Nanobody designs against a bacterial single-stranded DNA-binding protein

The target is a bacterial single-stranded DNA-binding protein: MAGINKAILIGYLGADPEIRYTGSGMAVANFRIATTENWTNKNGERETRTEWHRIVAFGKLAEICGEYLHKGKQVYVEGRIQNRTWEDKDGNKRYITEIVATTLKMLGAPPSGGEAKELTVSPDEAIPPEEDDIPF

The starting nanobody, numbered sequentially along the chain, is: EVQLLESGGGEVQPGGSLRLSCAASGFTFSDYPMHWYRQAPGKQREWVSTINSRGNTYYAESVKGRFTISRDNAKNTLYLQMSSLRAEDTAVYYCARALFGSSYSIVWGQGTLVTVKP

Modelled complex:
Amino acid sequence: MAGINKAILIGYLGADPEIRYTGSGMAVANFRIATTENWTNKNGERETRTEWHRIVAFGKLAEICGEYLHKGKQVYVEGRIQNRTWEDKDGNKRYITEIVATTLKMLGAPPSGGEAKELTVSPDEAIPPEEDDIPF
Amino acid sequence: EVQLLESGGGEVQPGGSLRLSCAASGFTFSDYPMHWYRQAPGKQREWVSTINSRGNTYYAESVKGRFTISRDNAKNTLYLQMSSLRAEDTAVYYCARALFGSSYSIVWGQGTLVTVKP
Repeated sequence: MAGINKAILIGYLGADPEIRYTGSGMAVANFRIATTENWTNKNGERETRTEWHRIVAFGKLAEICGEYLHKGKQVYVEGRIQNRTWEDKDGNKRYITEIVATTLKMLGAPPSGGEAKELTVSPDEAIPPEEDDIPF
Repeated sequence: EVQLLESGGGEVQPGGSLRLSCAASGFTFSDYPMHWYRQAPGKQREWVSTINSRGNTYYAESVKGRFTISRDNAKNTLYLQMSSLRAEDTAVYYCARALFGSSYSIVWGQGTLVTVKP
């Protein structure tokens, strides 16, 4: 039986998305979102932990990211977890964990009074392009 | 009918500059992201630059800092200002409009040749 690969995140963008296009014309968006946990430890002190998550989106969803997302925007993201490895020019092995977004909703008050947008792509459309087409 | 016609290609010395133009017709130009691609002989077509309908610009790493994409929505014209040209920039350059919907499609121009002499 196939397993379940799902990540569900609500967080804030740390910077505007980076947008690029493959040779076939597919848009690819990359951005990071922060999630913050707060708790009170056993000594009664408030503690905070912030975790950064790399988000990648493809196709129409990537176009929406480029048009509407900006630093500080709060988003809801569903997607699947993808681990990638590659060697840099010096031969060092690099390891990246990303969330391949399948659903994105913009949350909070929009800057100009726009509405939250939701876009869902099929799992086939969420498949990343060939690594040769991604300079990352 | 959607039509894209590139112009401005030619021969140039290394370090030189060229400005490519793409005349667009048959659609509401200001509503669409517009792209430049290039294809060197024997190579796959590669993305060069994009300007979206909101005016945000994006560049392939190989051309950042040297190429500038722009659009004039009043003239339905897309531009690519190329500077500091190198031999590896030699290619046929294509103007393109991507279309999103139930099936993804892209409209290409005829291309304009840029040759950077060695």

All structures and outcomes here are computed rather than measured, and real binding may differ.

The first design, S53→I/Y58→N, comes out behind the starting nanobody in the prediction. Both positions lie in CDR2, where S53 grazes the target's E67 and Y58 rests against its I19. The variant has no reliable placement on the target. Losing a ring from a hydrophobic contact is a plausible cause, but the two replacements cannot be separated.

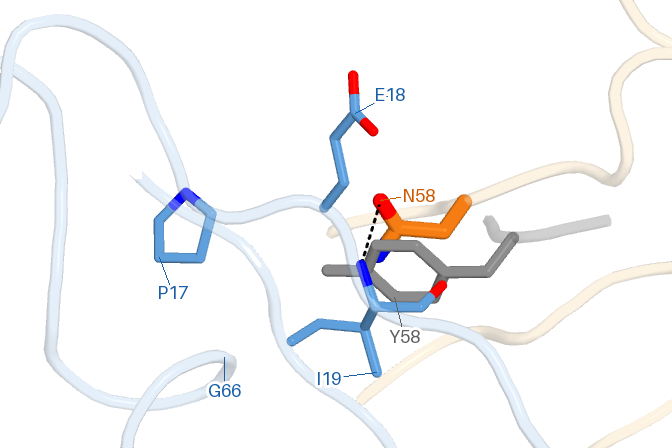
Y58→N, with the old side chain in gray, the new one in orange, and target residues P17, E18, I19 and G66 in blue. Each close-up shows one of several predicted models, with close polar atoms joined by dashes; only those that persist from model to model count as bonds in the text.

Made from the starting nanobody, still the incumbent, Y58→R/I106→Y is predicted to destabilize the complex. Arginine puts a charge where tyrosine meets the target's nonpolar I19, while in CDR3 a larger ring replaces I106, which only brushes target G25. No dependable pose emerges to show which matters.

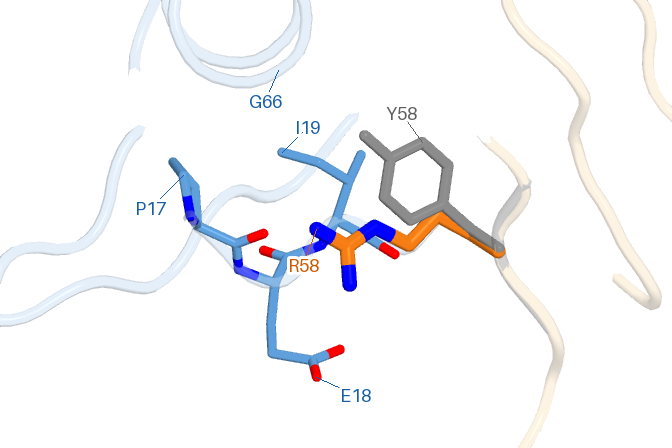
Y58→R, overlaid on the incumbent's pose, beside target P17, E18, I19 and G66.

R54→L/I106→R comes out behind in the prediction. The incumbent's R54, in CDR2, lies against E67 on a target helix and hydrogen-bonds to its backbone. A leucine side chain offers neither that bond nor a charge to complement glutamate. This may contribute, though arginine near target G25 could too, and the variant's placement is uncertain.

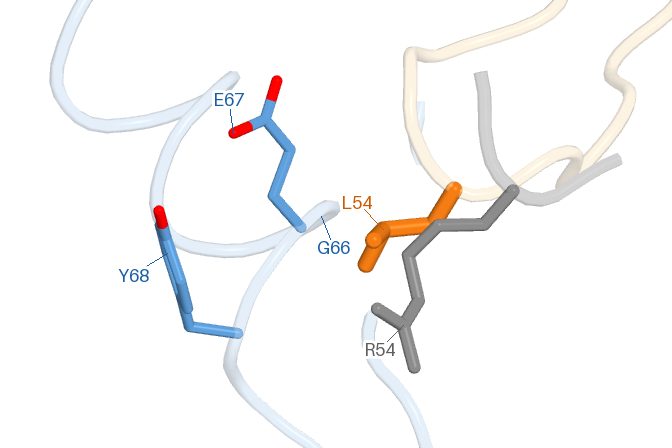
R54→L beside target G66, E67 and Y68.

With N52→S/Y58→L, both in CDR2, the complex is predicted to be less stable. N52 only skims the target's G66 and E67. Leucine keeps position 58 hydrophobic, yet the design finds no convincing pose, so either target I19 needs more than a greasy neighbour or the binder's N52 matters more than its contacts suggest.

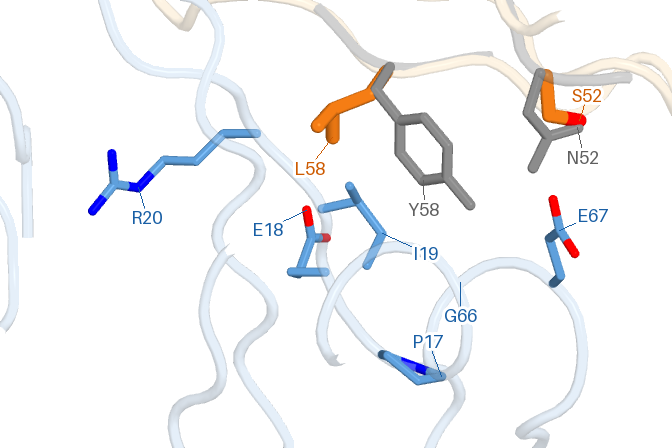
N52→S/Y58→L, overlaid on the incumbent's pose, with target P17 through R20, G66 and E67.

The prediction puts S53→N/Y58→D behind the incumbent. Aspartate replaces the ring on target I19 with a short, charged group that is costly to bury, and asparagine enlarges the side chain near target E67. With the binding geometry unresolved, either could be responsible.

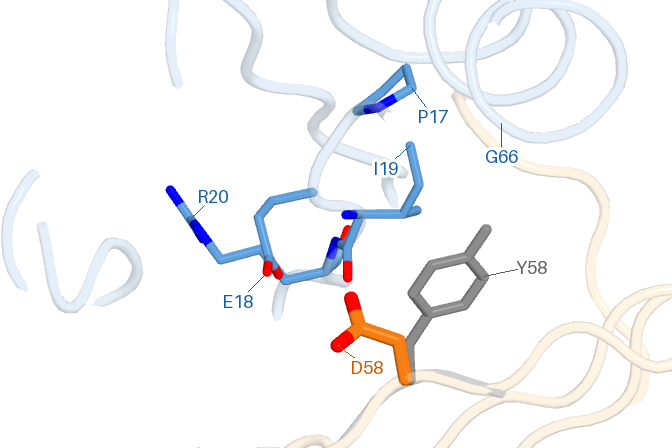
Y58→D, overlaid on the incumbent's pose, near target P17 through R20 and G66.

S102→P, alone in CDR3, is predicted to destabilize the complex. The serine has no persistent target contact and the variant cannot be placed reliably, so contacts do not explain this. Proline may restrict a backbone shape the loop needs.

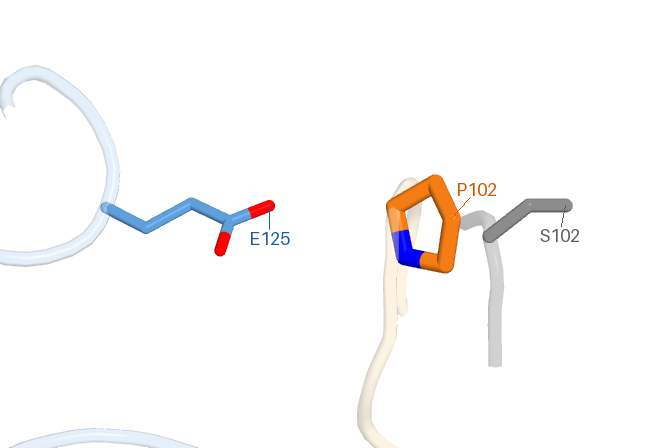
S102→P, overlaid on the incumbent's pose, with target E125.

H35→W/Y58→W comes out behind in the prediction. In the incumbent, H35 of CDR1 sits against target Y21, along the same strand as Y58's partner I19. Both replacements are aromatic but bulkier, and the lack of a settled pose may reflect crowding at either site.

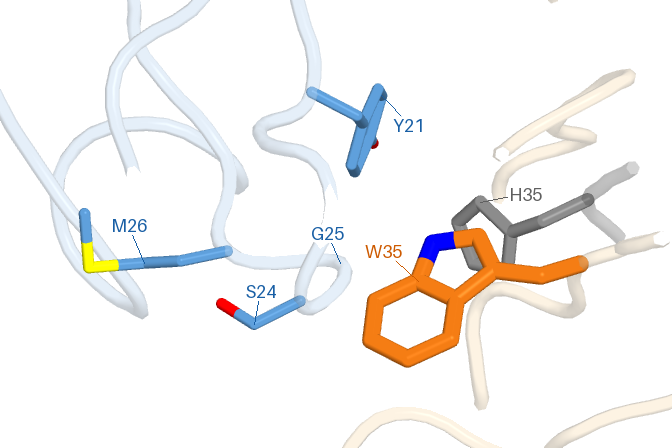
H35→W with target Y21, S24, G25 and M26.

The single CDR2 replacement N56→L is predicted to destabilize the complex. Asparagine hydrogen-bonds to the backbone of target G66, which leucine's similarly sized side chain cannot do, and the variant has no trustworthy pose. I infer that this patch of backbone prefers a polar partner.

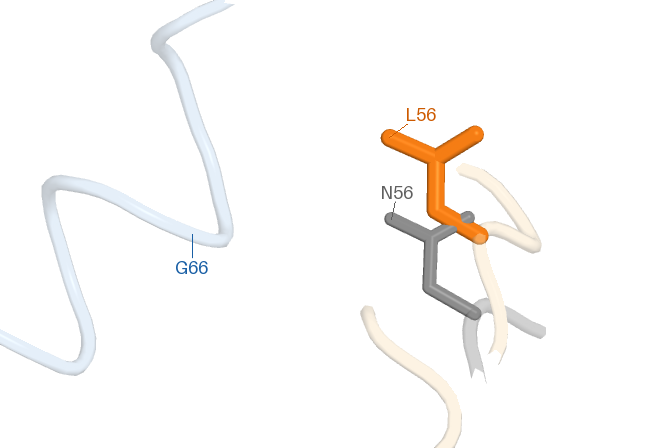
N56→L beside target G66.

H35→I/T50→W falls behind the incumbent in the prediction. H35 and CDR2's T50 both press against the target's Y21. Swapping a flat ring for a branched chain, and a small threonine for tryptophan, probably spoils the fit around that tyrosine, although the new arrangement is too uncertain to read.

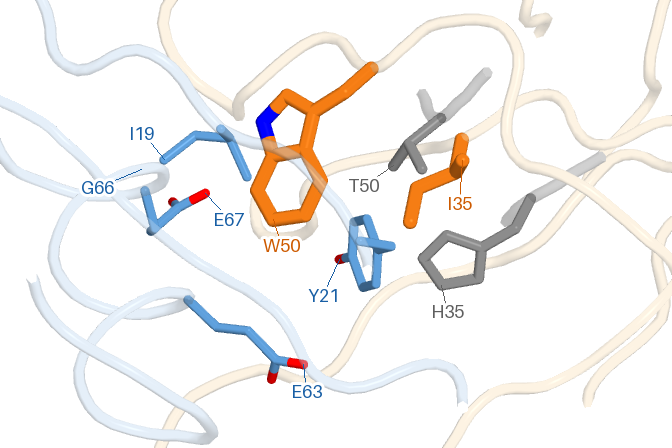
H35→I/T50→W with target I19, Y21, E63, G66 and E67.

F100→N/I106→F, in CDR3, comes out ahead in the prediction and becomes the incumbent. F100 lies against the target's E63, whereas N100 has no consistent partner. F106 settles onto target G25, which isoleucine hardly reaches; glycine leaves its backbone exposed, a good surface for a flat ring. The pose also shifts, and the binder's S103 gains a backbone-to-backbone hydrogen bond with target M26. Neither replacement can take the credit alone.

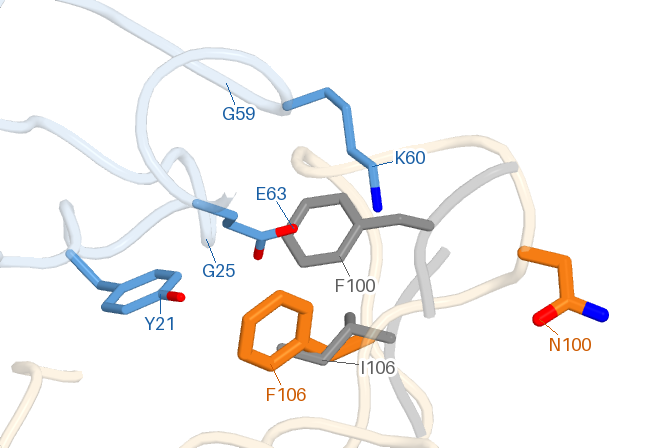
F100→N/I106→F with target Y21, G25, G59, K60 and E63.

On that background, Y104→N in CDR3 is predicted to stabilize the complex, and it is carried forward. Tyrosine leans on the target's M26, while asparagine only brushes target S24, G25 and M26, and the backbone bond from the binder's S103 disappears. These thinner contacts do not account for the gain.

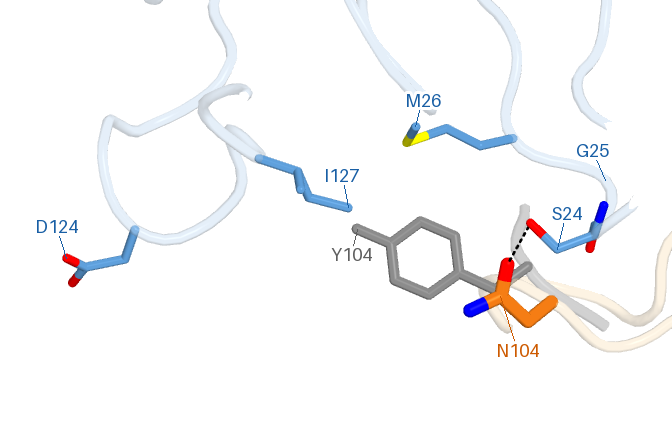
Y104→N with target S24, G25, M26, D124 and I127.

S103→W, next door in CDR3, comes out far behind in the prediction. Serine has no lasting contact in the incumbent, whereas tryptophan lies against the target's G59, K60 and E63. Added contact evidently need not help: the large ring may shield charged groups from water or push the loop out of shape.

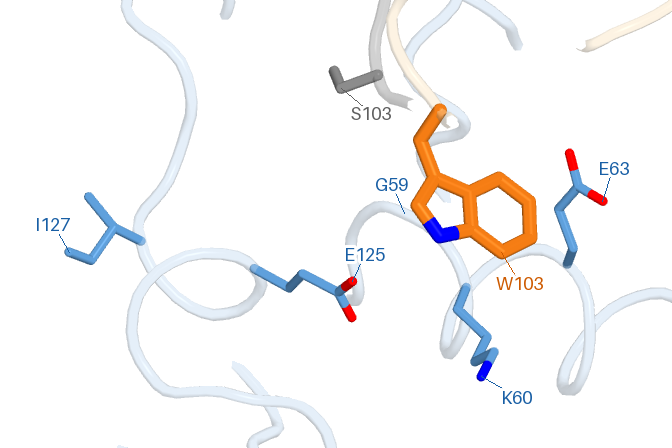
S103→W with target G59, K60, E63, E125 and I127.

The CDR3 pair A98→P/N104→Y is predicted to destabilize the complex. Neither alanine nor proline at 98 holds a target contact, and the restored tyrosine returns to target M26. The result agrees with the earlier preference for N104, though proline may add a cost of its own.

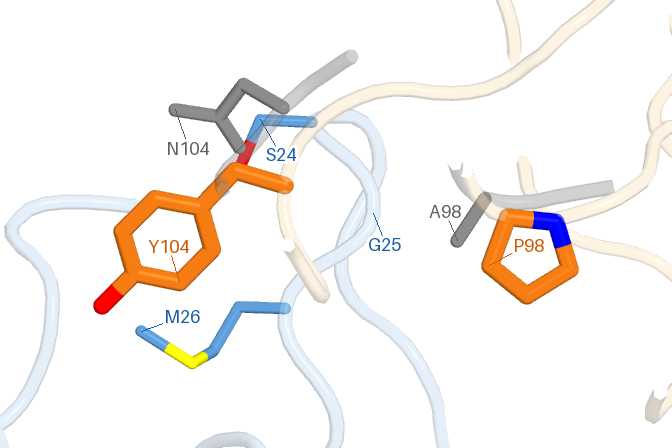
A98→P/N104→Y with target S24, G25 and M26.

N104→Y/F106→Q ends up behind the incumbent in the prediction. Tyrosine again meets target M26, but glutamine only grazes the target's G25, where phenylalanine sits closely. The binder's framework R45 gains a hydrogen bond to the backbone of target G23, apparently too little to offset the returning tyrosine, the lost ring at 106, or both.

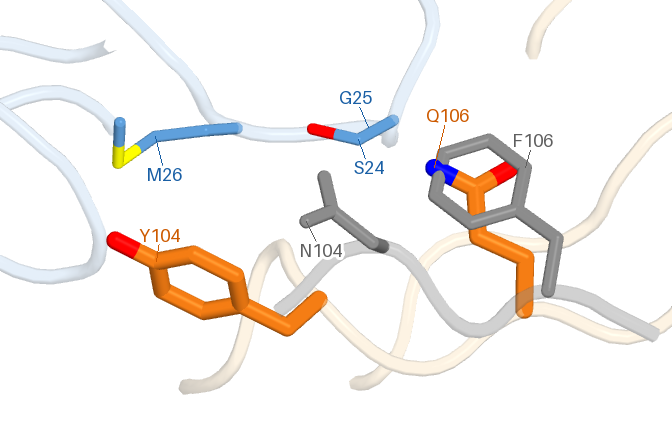
N104→Y/F106→Q with target S24, G25 and M26.

T50→L/R54→S, in CDR2, is predicted to destabilize the complex greatly. The incumbent's T50 touches target Y21, and its R54 stretches along target E67 and Y68. Leucine may crowd the first site, and serine is probably too short for the second, but there is no credible pose to decide between them.

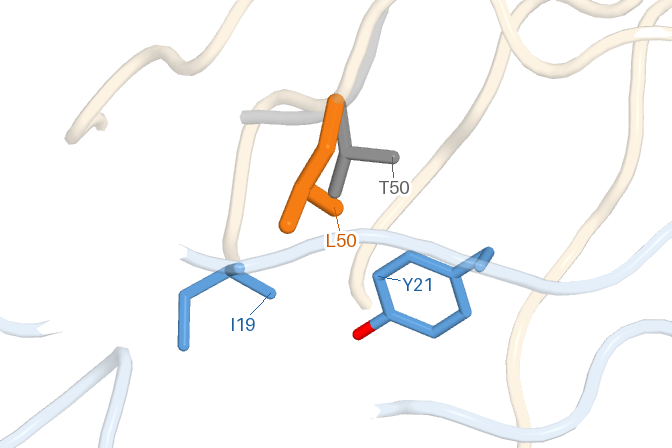
T50→L beside target I19 and Y21.

A98→I/L99→D, in CDR3, comes out far ahead in the prediction, and both replacements are kept. Isoleucine reaches target G25, where alanine has no steady contact, while neither side chain at 99 engages the target consistently. The binder's N100 now hydrogen-bonds to the backbone of target G25 and A27 and rests against its G59. The pair may reshape the loop so that this asparagine comes into play, though their shares are unknown.

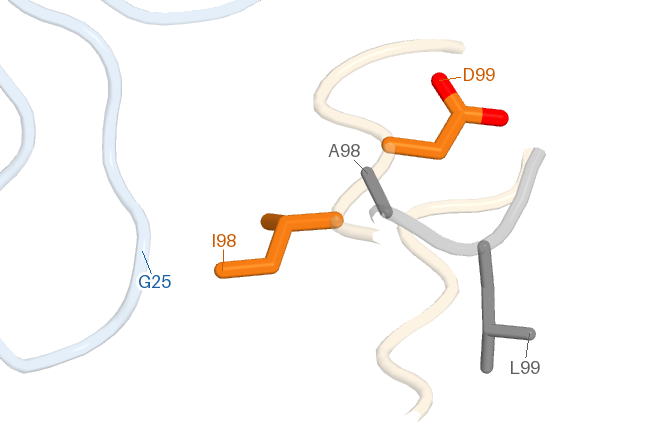
A98→I/L99→D with target G25.

This design is the best overall, far ahead of the start in the prediction and with a confidently modelled interface. It carries A98→I/L99→D/F100→N/Y104→N/I106→F: EVQLLESGGGEVQPGGSLRLSCAASGFTFSDYPMHWYRQAPGKQREWVSTINSRGNTYYAESVKGRFTISRDNAKNTLYLQMSSLRAEDTAVYYCARIDNGSSNSFVWGQGTLVTVKP

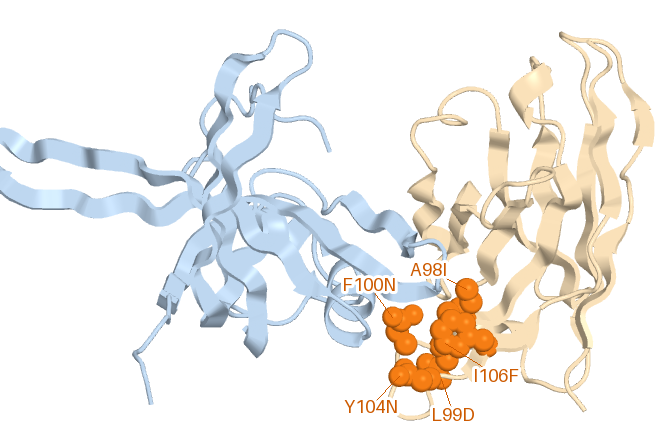
The final complex, with the target in pale blue, the binder in pale orange and the side chains that differ from the start as orange spheres.

The predictions favor a binder that keeps its fit around the target strand from I19 to T22. The binder's H35, small T50 and framework W47 surround target Y21, its Y58 covers target I19, and its framework Y37 hydrogen-bonds to the backbone of target T22. At the target helix they favor hydrogen-bonding side chains: N56 and Y58 for the backbone of target G66, and the long, positive R54 for target E67 and Y68. Of these binder positions, only 56 is tested alone.

In CDR3, the favored combination sets hydrophobic I98 and aromatic F106 against target G25, with polar N100 bonding to target E63 and to the backbone of target G25 and A27. D99 accompanies these without a demonstrated role, and asparagine is preferred to tyrosine at 104. The predictions argue against leucine at 56, proline at 102 and especially tryptophan at 103 and, from paired replacements only, against disturbing the binder's H35, T50, R54 or Y58.